# Nanobody design against a bacterial 4Fe-4S ferredoxin-type protein

A glutamine on an exposed helix sat at the center of this site, with several nanobody side chains closed around it. The target was a bacterial 4Fe-4S ferredoxin-type domain-containing protein. All structures and binding effects here were computed, not measured, and may be mistaken.

Target sequence: MGYHEWKSCIDACLQCAAVCNHCAASCTQEDDVNMMANCIALDMQCAAVCYTAAQLMSMGSDKAKAMCVICAELCEACGNECGKHDMKHCQECSQLCLACAQECRKMAA

Starting nanobody: DVQLQESGGGLVQAGGSLRLSCAASGSLLRYGVKGWWRQAPGKEREFVARITYNGDIKLADSVKGRFTISIDSAENTLALQMNRLKPEDTAVYYCFAARSRLYWGQGTQVTVSS

Here is the predicted structure of the unmutated complex.
């Protein structure tokens, strides 16, 4: 129970965590890093909760659904913030974060 | 297999219009985020437009005011209407869908002659 049933959400979280870390690192290389500060902060938070959510779901934890509620909120915030920017890494992150938020809401329901 | 299939590309003169379509199998267009990216020769793939499951639309600044993205739920297709085309719009256009991962079509060539 848990791992196989939640596989779609687990995969979304792991991919979202990876792209958020890539986006945060890429944002630090932009000429105007101060403009990217909110994106970086949300990327780091989103990655952390996505790894945790994936872990709890994989273990069948009875806390997985509660973690997915938090994960969905942070992924949506991150997706909306990164989506303001046309850079490739920002749009890749935004699109996967928004999709991950939807997967997490389905899991938590 | 999950499939995204682009159509509608071709050769057009500057100032002209094209409408791209993307047919999806299954429920890919009902959930997640879907849209269009493009890749010009020798360049990295770049974002063009996307629409979320809530209907929120974002267009890249370079195409704002010229391109429109829409979903036809009856035909399960994603469309990109491209007006006032410029030579700089010449690229392979890829349909994508993001859900648990990214799904990509094979691409359709758009060529805008001056």
């Amino acid at each position: 129970m848990g791992y196989h049933e939640w596989k779609s959400c687990i995969d979304a979280c792991l991919q979202c965590a990876a792209v958020c870390n890539h986006c945060a690192a890429s944002c630090t290389q932009e000429d105007d890093v101060n403009m990217m500060a909110n994106c970086i902060a949300l990327d780091m938070q989103c990655a952390a909760v996505c790894y945790t959510a994936a872990q709890l779901m994989s273990m069948g934890s009875d806390k997985a659904k509660a973690m997915c509620v938090i994960c969905a909120e942070l992924c949506e915030a991150c997706g909306n913030e990164c989506g303001k920017h046309d850079m490739k890494h920002c749009q890749e992150c935004s699109q996967l974060c928004l999709a991950c938020a939807q997967e997490c809401r389905k899991m938590a329901a | 297999d999950v499939q995204l299939q682009e159509s509608g590309g071709g050769l057009v003169q500057a100032g002209g219009s094209l409408r791209l379509s993307c047919a999806a199998s299954g429920s890919l267009l009902r959930y997640g985020v879907k849209g269009w990216w493009r890749q010009a020769p020798g360049k990295e793939r770049e974002f063009v437009a996307r629409i979320t499951y809530n209907g929120d639309i974002k267009l890249a600044d370079s195409v704002k005011g010229r391109f429109t993205i829409s979903i036809d739920s009856a035909e399960n297709t994603l469309a990109l209407q491209m007006n006032r085309l410029k030579p700089e719009d010449t690229a392979v256009y890829y349909c994508f869908a993001a859900r648990s991962r990214l799904y990509w079509g094979q691409g359709t060539q758009v060529t805008v002659s001056s």

Numbering runs sequentially along each chain, without an antibody scheme. The central glutamine, target Q95, was initially surrounded by binder V33, W37, R50 and F96. Each trial mutated the reference, meaning the best binder up to that point.

## CDR1, CDR2 and the charged edges

Trial 1 combined G32→L and R99→L. In CDR1, the G32 backbone had hydrogen-bonded to target Q102; in CDR3, R99 had formed a salt bridge with target E103, close to the like-charged K106. The pair was predicted to weaken binding greatly. No reliable pose emerged, so the new contacts were unknown. A leucine may not fit where glycine brought the backbone so near the helix, though the two effects could not be separated.

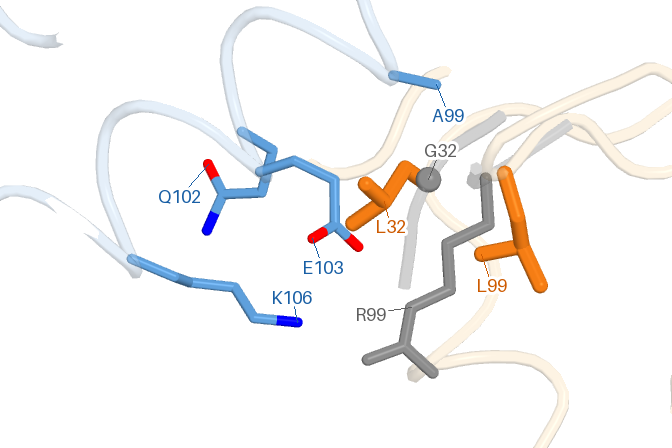
R99→L and G32→L near target A99, Q102, E103 and K106, with old side chains gray, new ones orange and target residues blue. Throughout, dashed lines are the polar contacts of just the one model drawn; the description keeps to bonds found in a majority of the models.

Trial 2 made L29→R in CDR1 and K58→L in CDR2. L29 had no stable contact, while K58 had a salt bridge with target D86. Relative to the reference, the modelled interaction became much stronger, and both mutations were kept. R29 only grazed target Q102, L58 packed on target G83, and binder Y53 and R99 gained hydrogen bonds to target E76 and S8, respectively. A glycine leaves a flat patch on a helix, which may suit leucine better than a charged lysine, but neither mutation was tested alone.

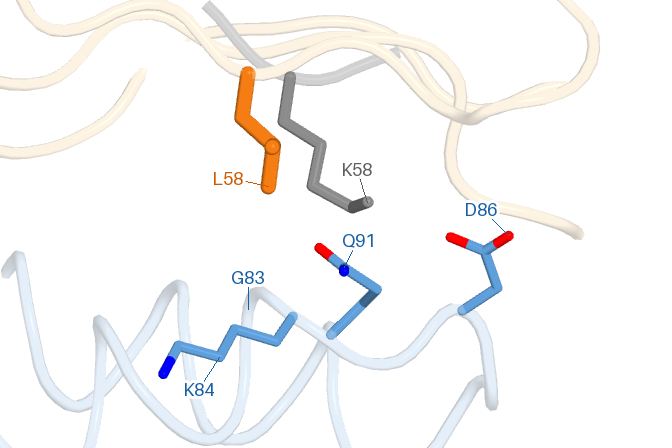
K58→L beside target G83, K84, D86 and Q91.

Trial 3 paired Y53→S in CDR2 with F96→W in CDR3. Y53 had bonded to target E76 and lain against Q102, and F96 had rested on target Q95. The predicted advantage went to the reference by a wide margin. S53 made no lasting contact. W96 still met Q95, but binder G32, V33 and W37 each lost a contact. Serine was probably too short to reach the target, and the larger ring may have crowded the center.

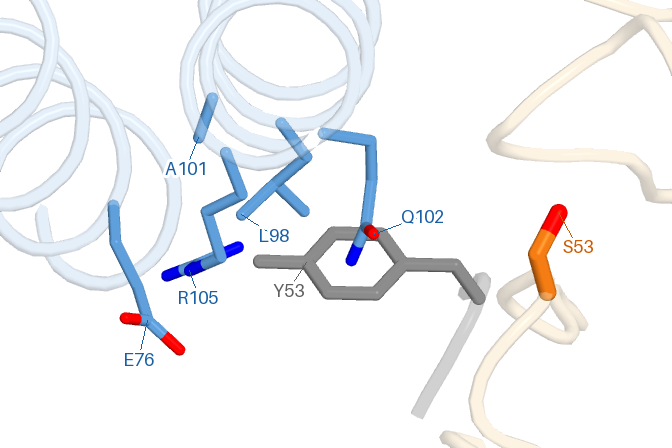
Y53→S with target E76, L98, A101, Q102 and R105.

## CDR3 along the helices

Trial 4 tried F96→W with L102→V, replacing residues that had packed on target Q95 and L96, respectively. Computed binding went down sharply, and the complex could not be modelled with confidence. Tryptophan at 96 had now appeared in two poor variants, although the shorter valine could also have left a gap.

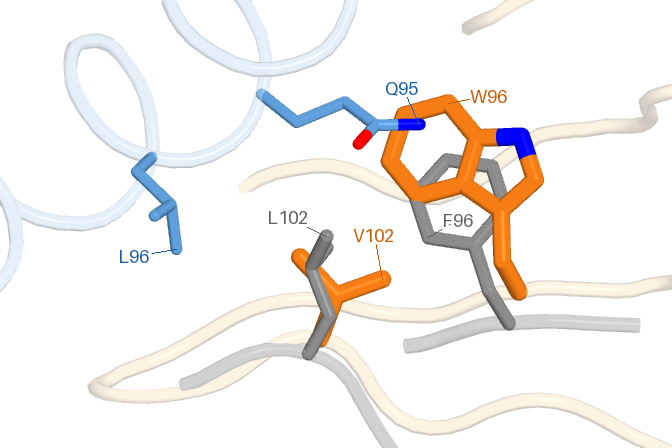
L102→V and F96→W at target Q95 and L96.

Trial 5 introduced A98→V and S100→A. A98 had lightly touched target Q95 and A99, and S100 had sat against target D11 and A12. Together they weakened predicted binding severely. V98 packed on target L96 and A99, and A100 kept the serine's partners, but binder L102 left L96 and Y53 lost its bond to E76. The branched valine may have displaced neighboring packing instead of adding to it.

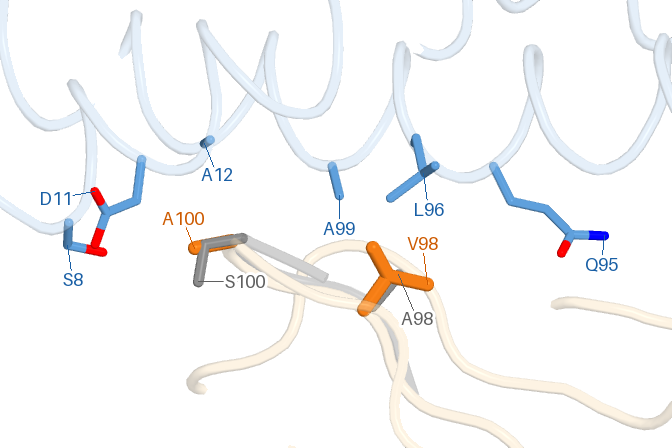
S100→A and A98→V among target S8, D11, A12, Q95, L96 and A99.

Trial 6 tested R99→F alone. The arginine had hydrogen-bonded to target S8 and both packed and paired with E103, near K106. Compared with the reference, the interaction was predicted to be weaker. F99 lay against S8 and E103 without either polar bond. A rigid ring may fit this polar edge less well than a flexible chain.

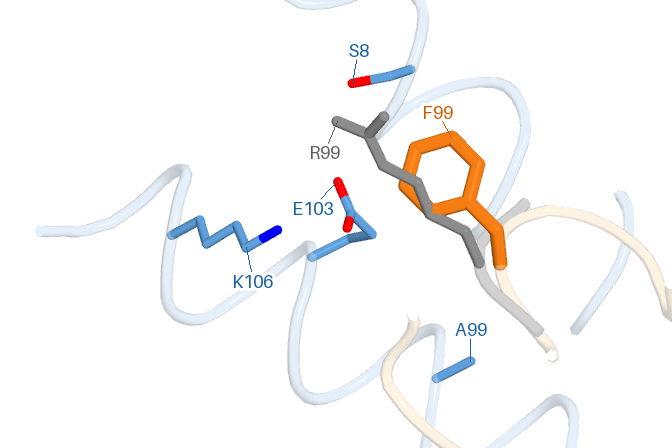
R99→F near target S8, A99, E103 and K106.

## CDR1 and CDR3 on either side of Q95

Trial 7 combined R29→H and G32→T. R29 had just brushed target Q102, to which the G32 backbone was bonded. The computed comparison heavily favored the reference, and the variant had no dependable pose. As in trial 1, a side chain at 32 may have obstructed the close backbone approach, though a second mutation again clouded the reading.

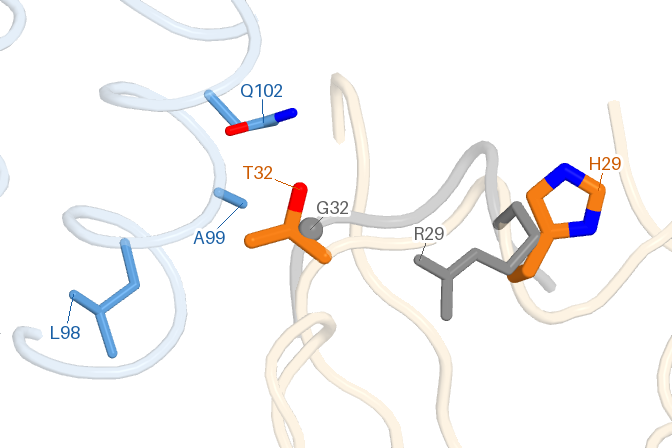
G32→T and R29→H by target L98, A99 and Q102.

Trial 8 made L102→I, at the binder residue lying on target L96. Predicted binding went down. I102 still touched L96, while the more distant bond from binder Y53 to target E76 disappeared. Branching nearer the backbone may have altered how CDR3 sat, but the contacts gave no clear explanation.

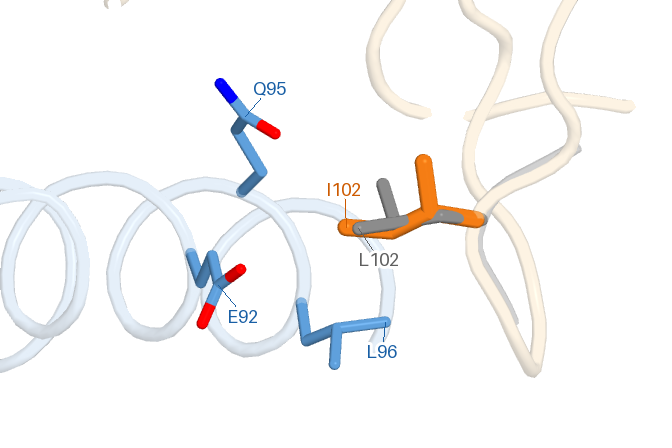
L102→I facing target E92, Q95 and L96.

Trial 9 made L102→F, again replacing the leucine on target L96. This strengthened predicted binding and was carried forward. F102 spanned target E92, Q95 and L96, and binder F47 and R50 also settled on Q95. The broad ring probably covered more of the helix, outweighing the lost hydrogen bonds from binder G32 to Q102 and Y53 to E76.

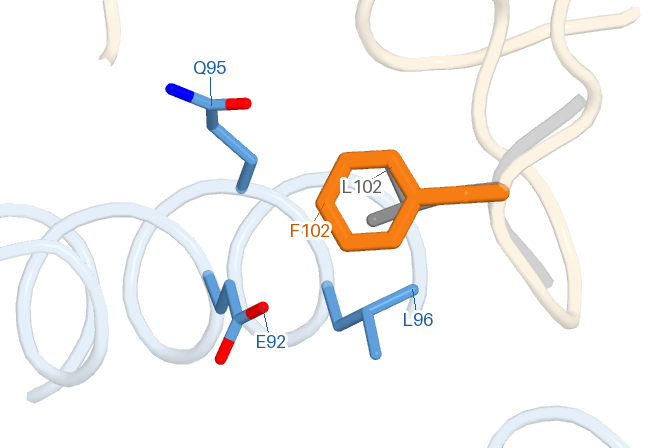
L102→F facing target E92, Q95 and L96.

## CDR2 and the rim of the site

Trial 10 paired Y53→F with R99→L. Y53 had been packing on target Q102, and R99 had engaged target S8 and E103. The modelled interaction was neither clearly stronger nor weaker, so the reference stayed. F53 kept the Q102 contact, and L99 packed on E103. Unless the mutations offset each other, neither the tyrosine hydroxyl nor the salt bridge was essential here. That also pointed to G32→L as the likelier problem in trial 1.

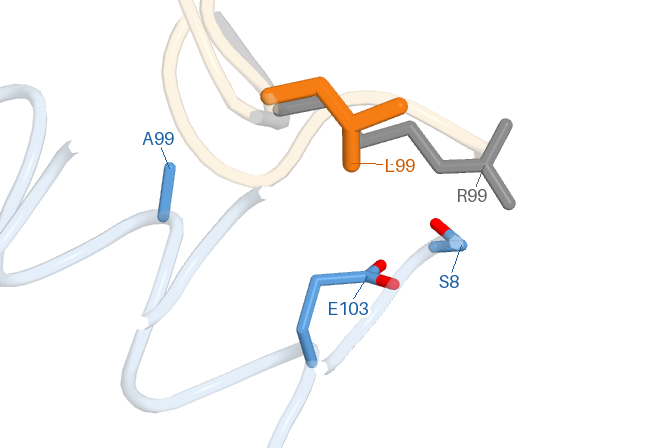
R99→L near target S8, A99 and E103.

Trial 11 made R50→K in CDR2 and R99→V. R50 had leaned on target Q95, and R99 still held target S8 and E103. The reference had a large predicted advantage. K50 kept Q95 and hydrogen-bonded to target Q91 and S94, but V99 made only faint contacts. The pose shifted, with binder V33 losing target A99 and F47 losing Q95. Valine may have been too short to support this edge, although the lysine could also have moved the binder.

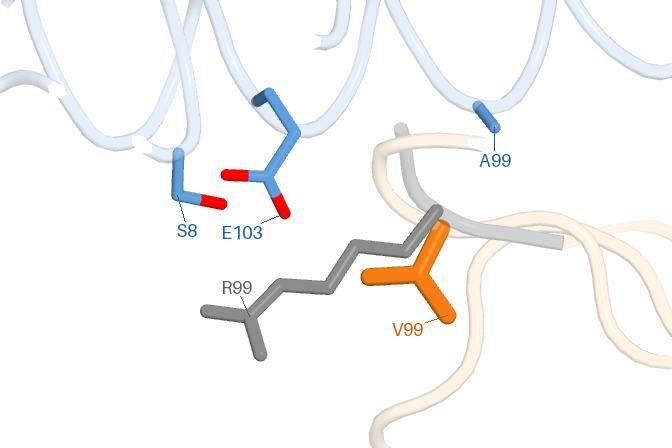
R99→V near target S8, A99 and E103.

Trial 12 reversed a charge with R29→D, where the arginine no longer had a steady contact. Computed binding stayed about level, and R29 was retained. D29 skimmed target Q102, and the hydrogen bonds from binder G32 and Y53 returned without clear benefit. This side chain seemed to matter little, hinting that K58→L had contributed more in trial 2.

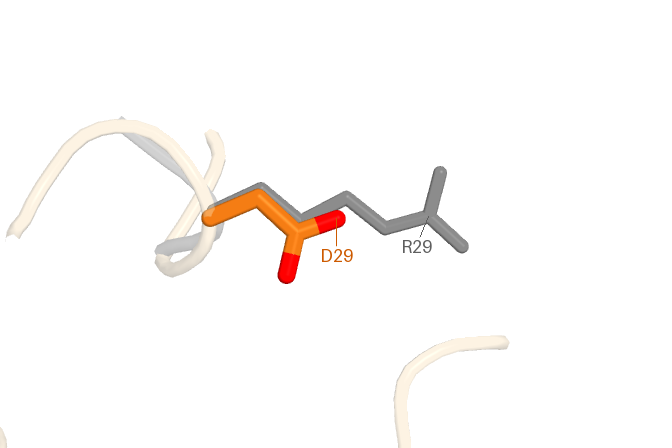
R29→D, with no target residue close enough to be drawn.

## Packing along the central helix

Trial 13 combined G32→A and F102→M. G32 had been in light contact with target A99 and Q102, and F102 had covered target E92, Q95 and L96. The pair was predicted to weaken binding. A32 packed on A99 and Q102, and binder Y53 gained a bond to Q102, but M102 reached only L96 and binder R50 left Q95. Losing the ring's coverage was a plausible cause.

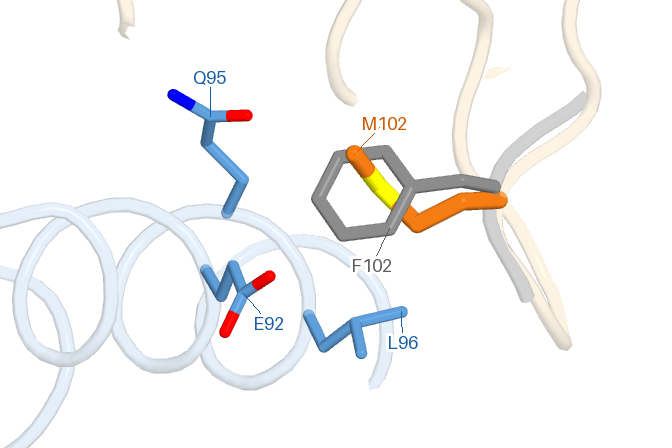
F102→M at target E92, Q95 and L96.

Trial 14 paired G32→A with F102→L, replacing the same lightly touching glycine and broadly packed ring. Relative to the reference, the modelled interaction was much weaker. A32 packed as before and L102 met only target L96, while binder F47 and R50 lost Q95 and V33 lost A99. With the same alanine present, leucine apparently did less well than methionine, perhaps because it was less adaptable. The alanine's own effect remained uncertain.

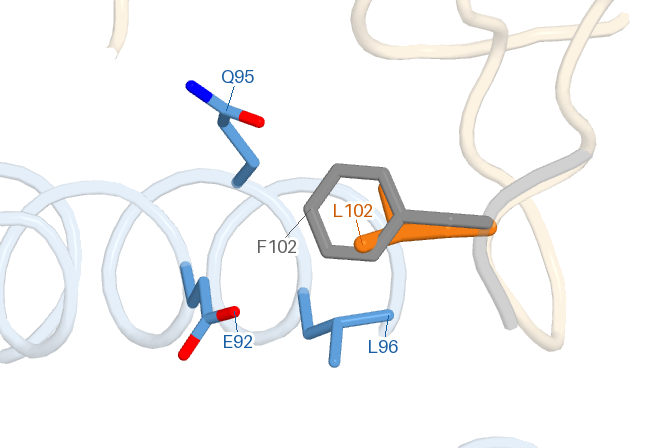
F102→L at target E92, Q95 and L96.

## The loops near K106 and L98

Trial 15 made R30→D in CDR1 and T52→D in CDR2. R30 had grazed target E103 and K106, and T52 had grazed target L98. The predicted advantage went to the variant, which became the reference. Both aspartates stayed at the fringe, but the backbones of binder R29 and G32 bonded to target Q102, and R50 bonded to Q91. A negative charge may be more comfortable near target K106, though the direct contacts explained little and credit could not be divided.

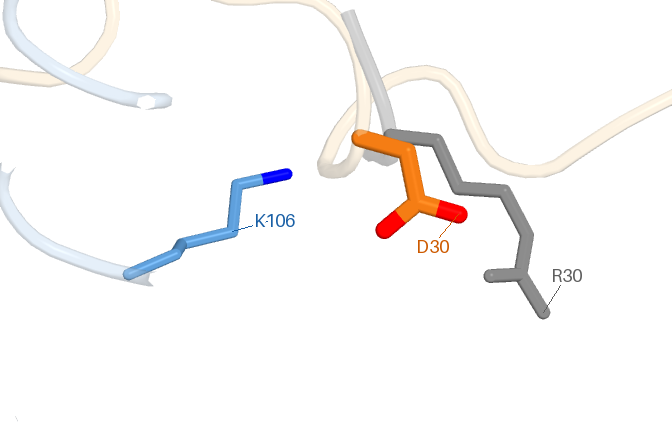
R30→D beside target K106.

Trial 16 combined R50→Y and Y53→L. R50 had bonded to target Q91 and S94 and packed on Q95. Y53 had bonded to target E76 and R105 while covering L98, A101 and Q102. Predicted binding fell steeply. Y50 kept S94 and Q95 and added L98, but lost Q91, and L53 retained only Q102. Since phenylalanine had been tolerated at 53, losing the ring may have mattered, alongside the change at 50.

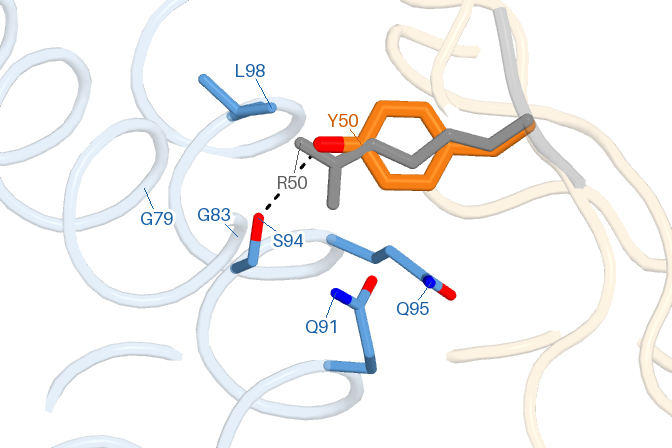
R50→Y among target G79, G83, Q91, S94, Q95 and L98.

Trial 17 made Y53→S and F102→G, replacing the tyrosine on the target's E76 and Q102 patch and the phenylalanine over E92, Q95 and L96. This was predicted to weaken binding greatly, and no credible pose remained. Removing both rings probably stripped support from both sides of the center.

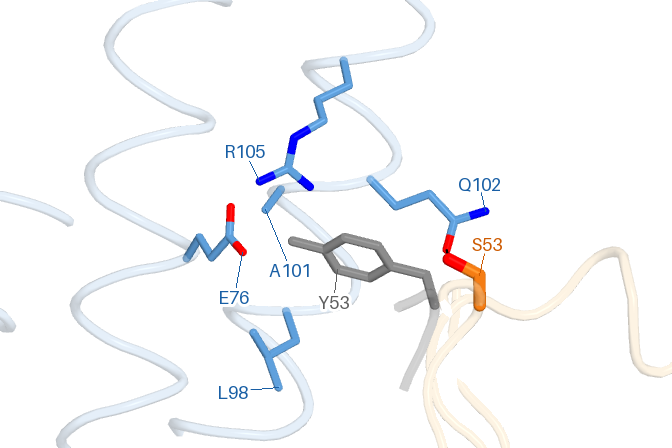
Y53→S with target E76, L98, A101, Q102 and R105.

## The resulting interface

The best design came from trial 15 and carried L29→R, R30→D, T52→D, K58→L and L102→F. Its interface was modelled confidently, and its predicted binding was far better than the starting design's.

Final nanobody: DVQLQESGGGLVQAGGSLRLSCAASGSLRDYGVKGWWRQAPGKEREFVARIDYNGDILLADSVKGRFTISIDSAENTLALQMNRLKPEDTAVYYCFAARSRFYWGQGTQVTVSS

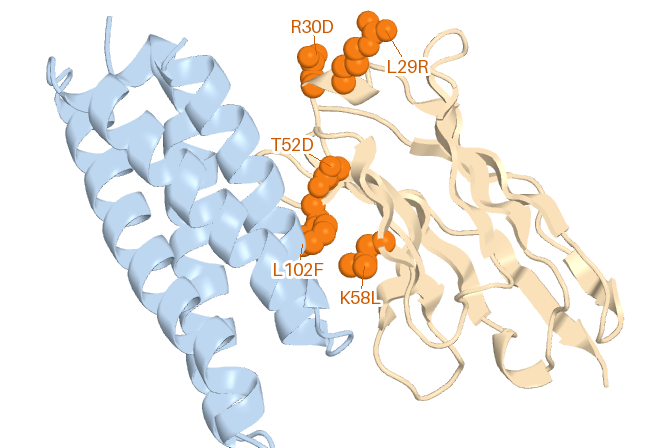
The final complex, with the target pale blue, the binder pale orange and side chains that differ from the start as orange spheres.

The predictions favored close packing around target Q95 by binder V33, W37, R50, F96 and F102. Phenylalanine at 102 had the clearest support, being the only mutation to help on its own. They also favored an aromatic ring at 53 against target Q102, glycine at 32 for a close backbone approach, and, as parts of paired changes, leucine at 58 over target G83 and aspartates at 30 and 52. Binder 99 appeared to accept arginine or leucine by target E103, and 29 took either charge. The salt bridge from framework E44 to target K88 was present at both start and finish but was never tested.

The predictions argued against phenylalanine at 99 and the aliphatic residues tried at 102. With less certainty, because these came only in pairs, they also disfavored added bulk at 32, 96 or 98, valine at 99, replacing R50, and losing the ring at 53.